The target is a bacterial protein containing a pyridoxamine 5'-phosphate oxidase N-terminal domain. The site spans a strand and its adjoining loop, flanked by helices that offer both hydrophobic and charged side chains.

Target sequence: MDQKVLEFLRKERVCSLTTLLKDGTPHSAAMHFSHLGSPLAFYFSADKAGSKCEDLLDGIPKKAAVVVGFSEEEWITLQMEGKIQVVSDPQAVAEIKKIHYVKNPSSKEFESDPGTIFLEFTPTWWRYTDFNINPPTIVSSKNG

The binder is a 112-residue nanobody, numbered sequentially rather than by an antibody scheme.

Starting sequence: EVQLVESGGGLVQAGGSLRLSCVASGIDIEYRLMAWYRQPPGNERDWVATIYDDLTDYADSVKGRFTVSRDNAKNTLYLQMNSLEPEDTATYYCWDFSDNIWGQGTLVTVSS

Predicted structure:
């Protein structure tokens, strides 16, 4: 994993997550995220009753997209396509909480809510673009 | 293939110190979530410590006494255990979150 991409992800706390509703409609929401760098993976705390989770509760990975970085002040963006699913293993959830709540302390208020679940997004394609450099720096996954 | 090999266990008197090592192969641990667990005799595995990037976290029972760290150049995870108590007697395992791989374990025995 390219170090500048990981440094960008360490600084950013919010992304746009797009999932598909049961009827195929794209649904986008601003989400706090946490991540692991190897392999690259993203984690979200969500309410299982929320629209973004409508088609996820069967536990099957579904198509999703994530964008990090959409401020004109920073001129850096990471675009991602991949799969999203509910994290069901309690041991995995316990470890994800350690990372997620340190990065996003406000999310901890909902830890005890019975509707709180964790989602894992696994990119199958991504592209990082830094427009502050001329020509722009572009780093992508192998098939991008 | 991912492999994790623990070492550094042994017999130590209460109040003593040990440093455990976990050498990884098949993965680069630098950007992985890694953890130490322990299994006391006749009991379930208990979480001890987690490390990811600059983040470390510890079970309450070991806070202030144990320190998890890593050496990325040696691809090795460490657990420094100080002020050992008989309750710390267990087989210690390292664990890789992403591949869900456990090491074979190293036995620590703390005598009173």
């Amino acid at each position: 994993m390219d170090q500048k991409v990981l440094e960008f992800l360490r600084k950013e706390r919010v992304c746009s997550l797009t999932t598909l509703l049961k009827d195929g409609t794209p649904h986008s929401a601003a989400m706090h995220f946490s991540h692991l760098g190897s392999p690259l993976a993203f984690y979200f705390s969500a309410d299982k009753a929320g629209s973004k989770c409508e088609d996820l509760l069967d536990g099957i990975p579904k198509k999703a997209a994530v964008v990090v970085g959409f401020s004109e002040e920073e001129w850096i963006t990471l675009q991602m396509e991949g799969k999203i699913q509910v994290v069901s293993d309690p041991q995995a959830v316990a470890e994800i909480k350690k990372i997620h709540y340190v990065k996003n302390p406000s999310s901890k208020e909902f830890e005890s809510d019975p509707g709180t679940i964790f989602l894992e997004f696994t990119p199958t394609w991504w592209r990082y673009t830094d427009f502050n450099i001329n020509p722009p720096t572009i780093v992508s996954s192998k098939n991008g | 293939e991912v492999q994790l090999v623990e070492s550094g266990g042994g017999l130590v008197q209460a109040g003593g110190s040990l440093r455990l090592s976990c050498v990884a192969s098949g993965i680069d641990i630098e950007y992985r979530l890694m953890a130490w667990y322990r299994q006391p005799p006749g009991n379930e595995r208990d979480w001890v410590a987690t490390i990811y990037d600059d983040l470390t976290d510890y079970a309450d029972s070991v806070k202030g006494r144990f320190t998890v760290s890593r050496d990325n150049a040696k691809n090795t995870l460490y657990l420094q255990m100080n002020s050992l108590e008989p309750e710390d007697t267990a087989t210690y395992y390292c664990w890789d979150f992403s591949d869900n791989i456990w090491g074979q374990g190293t036995l620590v025995t703390v005598s009173s």

All structures and outcomes here are computed predictions, and none has been checked by experiment. Each trial makes substitutions in the best design so far, called the template, and is judged against it.

The first trial makes N100K in CDR3, where Asn100 has no steady contact with the target. It ranks better and becomes the template. Lys100 only grazes target Ala92, but binder Tyr37 and Trp102 now meet target Gln91, and binder Phe97 reaches target Tyr43. The benefit may therefore come from how the whole nanobody settles.

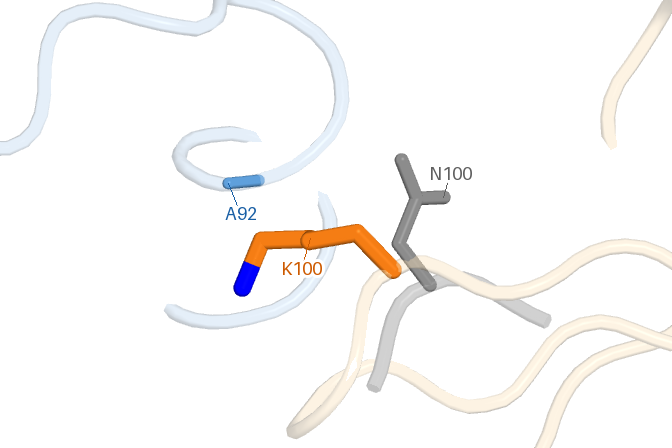
N100K beside target Ala92, with the old side chain gray, the new one orange and the target blue. In every panel, a dashed line is a polar contact in that particular model; the text counts only contacts that most of the models share.

Next, Y31N is paired with F97V. In CDR1, Tyr31 hydrogen-bonds to target Gln3, rests against Leu6 and pairs its backbone with Gly37 and Ser38. Binder Phe97 sits among target Leu36, Tyr43, Ala92, Glu95 and Ile96. The pair ranks far worse, and no reliable complex is predicted. Shrinking two aromatic residues probably removes too much packing, though their effects cannot be separated.

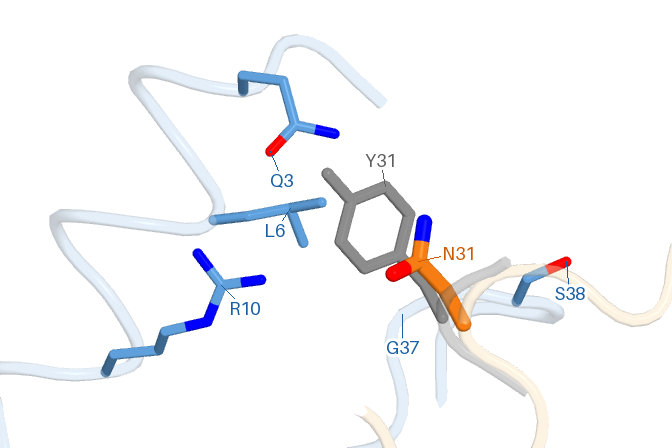
Y31N near target Gln3, Leu6, Gly37 and Ser38.

R32Q changes a CDR1 arginine that lies against target Ser38 and hydrogen-bonds to its backbone. The design ranks far worse, with its placement uncertain. Glutamine can also donate hydrogen bonds, so arginine's reach or charge may be what matters.

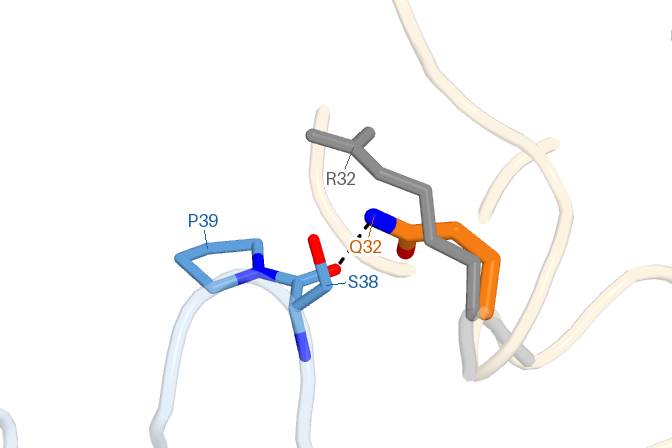
R32Q beside target Ser38 and Pro39.

In CDR2, D57Q replaces an aspartate that just brushes target Lys98. The ranking is essentially unchanged, and the template stays. Gln57 packs against that lysine and bonds to its backbone, a reminder that an added hydrogen bond need not bring a net gain.

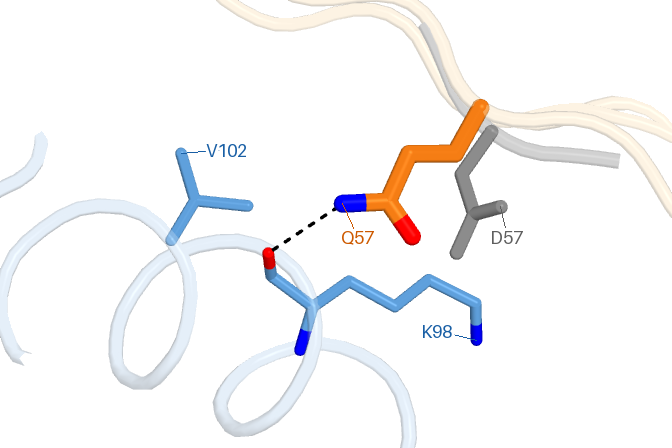
D57Q near target Lys98 and Val102.

S98T adds a methyl group to a CDR3 serine resting on target Pro39. This ranks worse. Threonine keeps the same partner, so the contacts do not explain the loss.

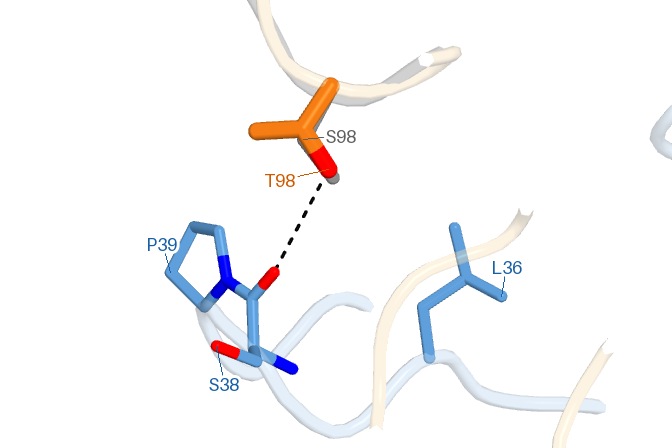
S98T near target Leu36, Ser38 and Pro39.

T50D alters a CDR2 threonine that hydrogen-bonds to target Glu95 and touches target Lys98. It ranks far worse and yields no dependable pose. The likely cause is that a hydroxyl donor has become a negative charge facing another negative charge.

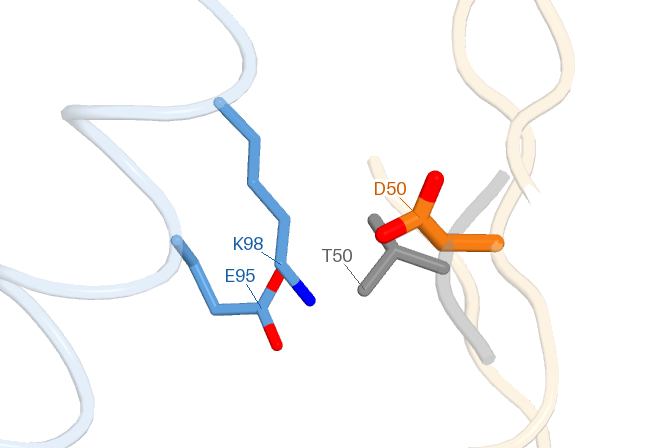
T50D beside target Glu95 and Lys98.

Y31M, R32D and F97S together change the two CDR1 residues holding target Gln3 and the Ser38 loop, plus the CDR3 ring beside target Leu36 and Ile96. The combination ranks far worse, leaving the binding arrangement unresolved. Lost packing and reversed charge could both contribute.

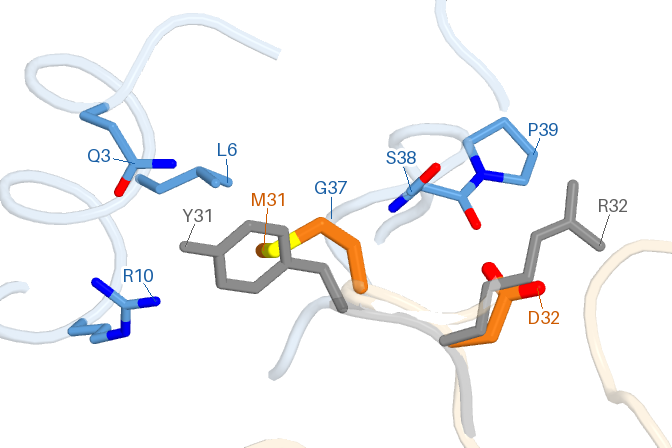
Y31M and R32D laid onto the earlier design's pose, near target Gln3, Leu6 and Ser38.

F97W enlarges the ring lodged among target Leu36, Tyr43, Ala92, Glu95 and Ile96. The result ranks far worse, and the nanobody cannot be placed with confidence. This mostly hydrophobic pocket may lack room for tryptophan.

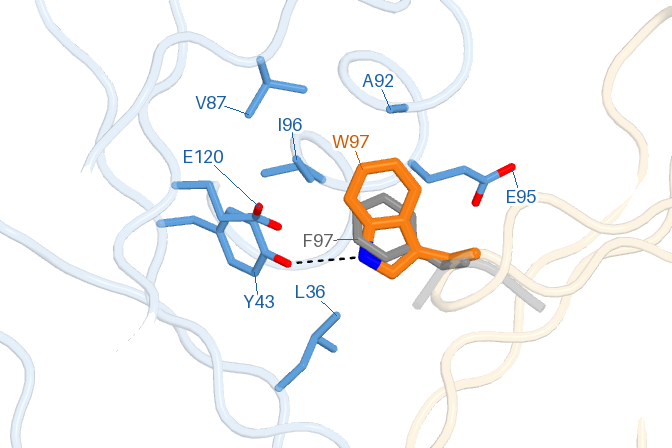
F97W among target Leu36, Tyr43, Ala92 and Ile96.

A35N and T50K both face target Glu95, which binder Ala35 grazes and Thr50 hydrogen-bonds. Together they rank worse. Asn35 remains a marginal contact, while Lys50 forms a salt bridge to Glu95 but lies near the positive target Lys98. Binder Tyr31 also loses its bond to target Gln3. Repulsion and rearrangement may outweigh the new bridge.

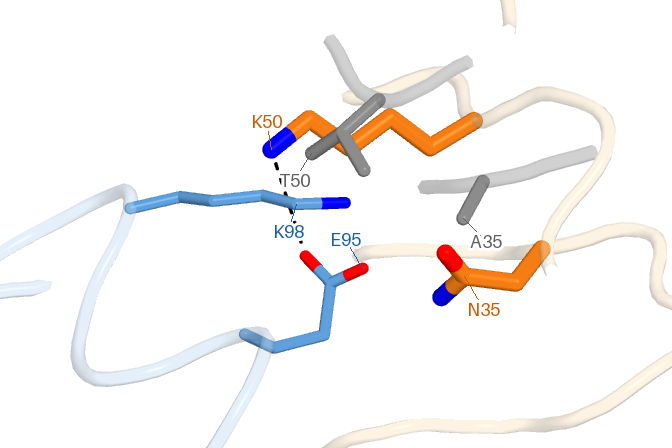
T50K and A35N near target Glu95 and Lys98.

The next trial combines L55F, at a CDR2 leucine touching target Ile99 and Val102, with F97L, in the pocket between target Leu36 and Ile96. It ranks far better, and both substitutions enter the template. Phe55 keeps the leucine's partners and adds target Lys98. Leu97 retains target Leu36, Ala92 and Ile96 while giving up Tyr43 and Glu95. Leucine may fit the pocket more comfortably while phenylalanine covers more of the helix, but neither can be credited alone.

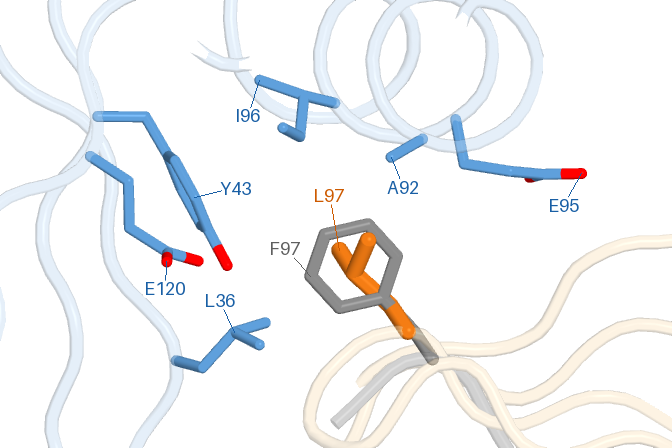
F97L among target Leu36, Tyr43, Ala92 and Ile96.

Y52H and D54I both lie in CDR2. Tyr52 hydrogen-bonds to the backbone of target His35 and packs against Leu36 and Ile99, whereas binder Asp54 has no steady partner. This variant ranks worse. His52 keeps only the Ile99 contact, and Ile54 skims target Val102. Histidine is plausibly too short to span strand and helix as tyrosine does.

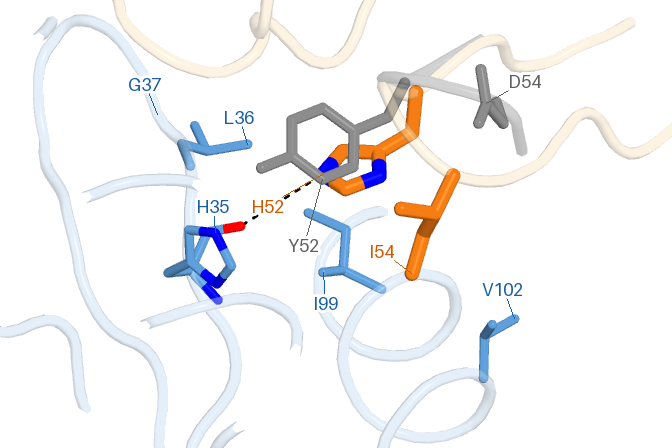
Y52H and D54I near target His35, Leu36, Ile99 and Val102.

Y52H is then tried with F55I and K100N. Besides the tyrosine's link to target His35, these affect Phe55, lying on target Lys98, Ile99 and Val102, and binder Lys100, lightly touching target Asp89 and Ala92. The design ranks far worse, with no trustworthy pose. Shrinking two CDR2 rings while undoing an earlier gain probably compounds the losses.

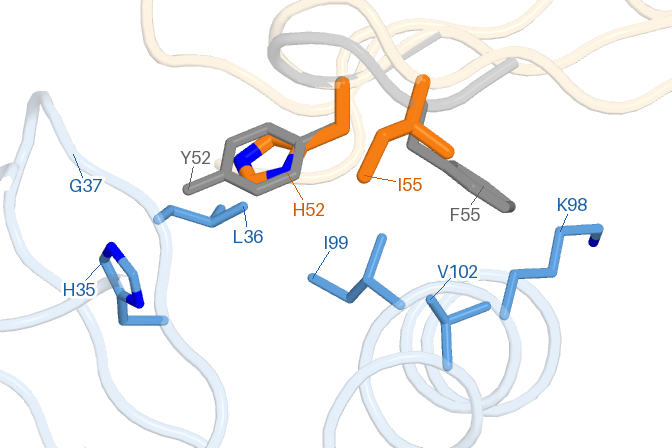
Y52H and F55I laid onto the earlier design's pose, near target His35, Ile99 and Val102.

In CDR1, E30H changes a residue without steady contacts, and R32E replaces the arginine bonded to the backbone of target Ser38. The pair ranks far worse. His30 finds no partner and Glu32 merely brushes the loop, although binder Lys100 gains a salt bridge to target Glu120. Glutamate cannot donate arginine's hydrogen bond, and together with R32Q this suggests a need for a long, positive side chain.

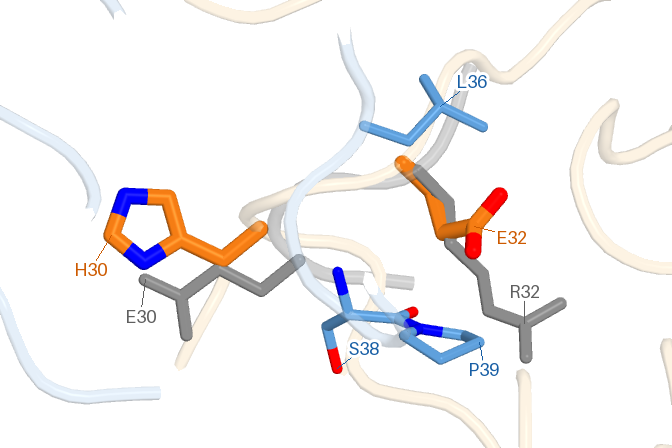
R32E and E30H near target Leu36, Ser38 and Pro39.

S98G removes the side chain that rests on target Pro39. It ranks worse. Gly98 only grazes target Leu36 and Pro39, and extra CDR1 contacts do not compensate. With threonine also disfavored, serine seems to be about the size this spot accepts.

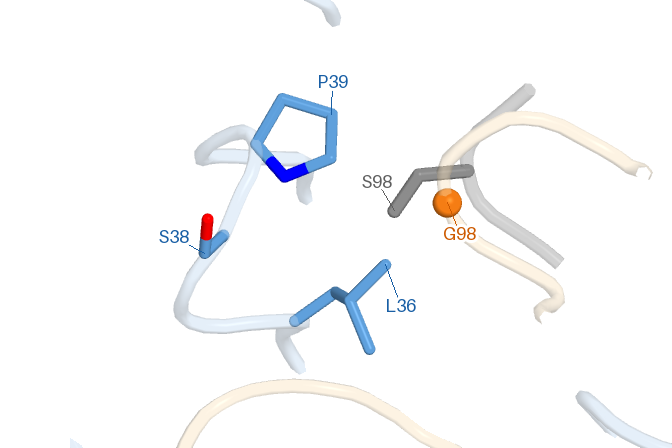
S98G near target Leu36, Ser38 and Pro39.

D57L puts a hydrophobic residue where aspartate lightly meets target Lys98. The substitution ranks worse. Leu57 packs against target Lys98 and Val102, but binder Thr50 and Phe55 both lose contact with that lysine, and Phe55 also leaves target Ile99. The local gain appears to come at its neighbors' expense.

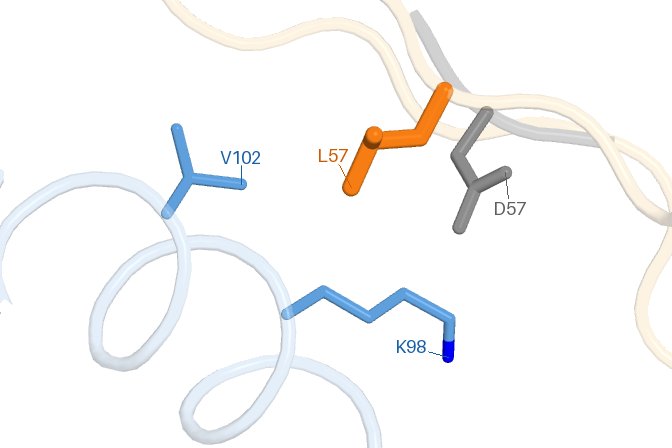
D57L beside target Lys98 and Val102.

D57L is next combined with D54I and D99A, which replace two binder aspartates lacking steady contacts. This design ranks better and becomes the template. Leu57 again meets target Lys98 and Val102, Ile54 lies against target Arg10, and Ala99 has no steady partner. CDR1 also shifts its contacts around target Ser38. Both D57L and D54I appear in earlier losing variants, so either their value depends on context or D99A contributes indirectly, perhaps by removing negative charge.

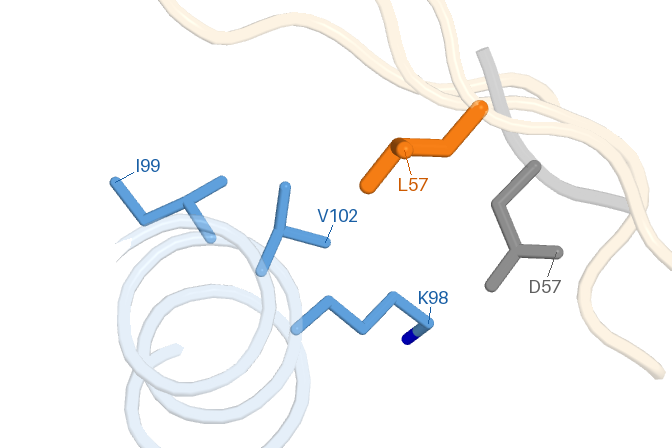
D57L near target Lys98, Ile99 and Val102.

L33I, D53E and L57I each preserve the side chain's chemical class. Leu33 touches target Leu36, Glu95 and Ile99, Asp53 forms a salt bridge with target Arg10, and Leu57 covers target Lys98 and Val102. The trio ranks far worse. Glu53 keeps the bridge and adds a hydrogen bond to target His35, and Ile57 keeps its partners. However, Ile33 loses target Glu95, and binder Tyr52 loses target Leu36. Altered branching and length may disturb the fit, though the contacts hardly explain so large a drop.

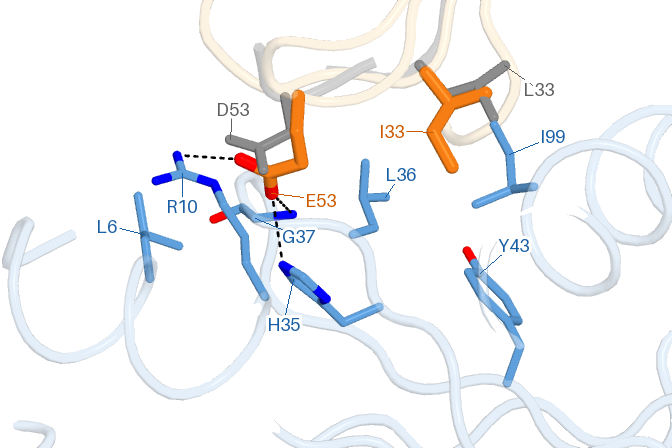
L33I and D53E near target Arg10, His35, Leu36 and Ile99.

The best design carries D54I, L55F, D57L, F97L, D99A and N100K. It ranks far better than the start, and its interface is predicted with confidence.

Final sequence: EVQLVESGGGLVQAGGSLRLSCVASGIDIEYRLMAWYRQPPGNERDWVATIYDIFTLYADSVKGRFTVSRDNAKNTLYLQMNSLEPEDTATYYCWDLSAKIWGQGTLVTVSS

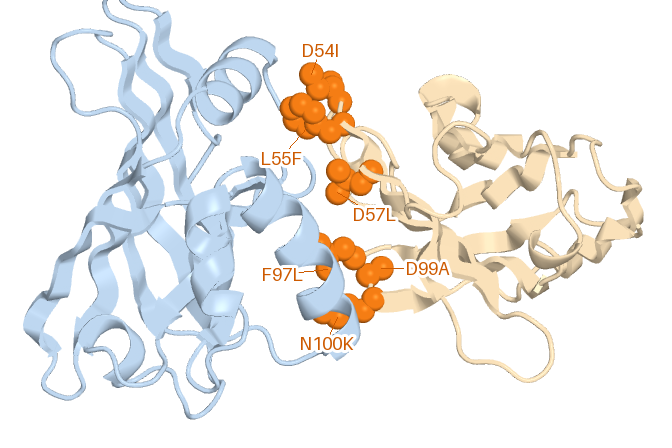
The final complex, with the target pale blue, the binder pale orange and side chains that differ from the start as orange spheres.

Against this target, the predictions favor a hydrophobic center of carefully matched size. Binder Leu97 meets target Ala92 and Ile96, Leu33 and Tyr52 span target Leu36 and Ile99, and Trp95 lies along the helix. Within this surface, target Glu95 is best served by the neutral hydroxyls of binder Thr50 and Tyr37. At the edges, the favored residues are Tyr31 at target Gln3, Arg32 at target Ser38, a small Ser98 at target Pro39, an acidic Asp53 at target Arg10 and Lys100 near target Asp89. Hydrophobic CDR2 residues are favored in combination, with Ile54 and Phe55 ending up against target Arg10 and Leu57 against target Lys98 and Val102.

In the binder, the predictions argue against either charge at position 50, tryptophan at 97, replacing Arg32, resizing Ser98, and combinations that shrink Tyr31 or Tyr52.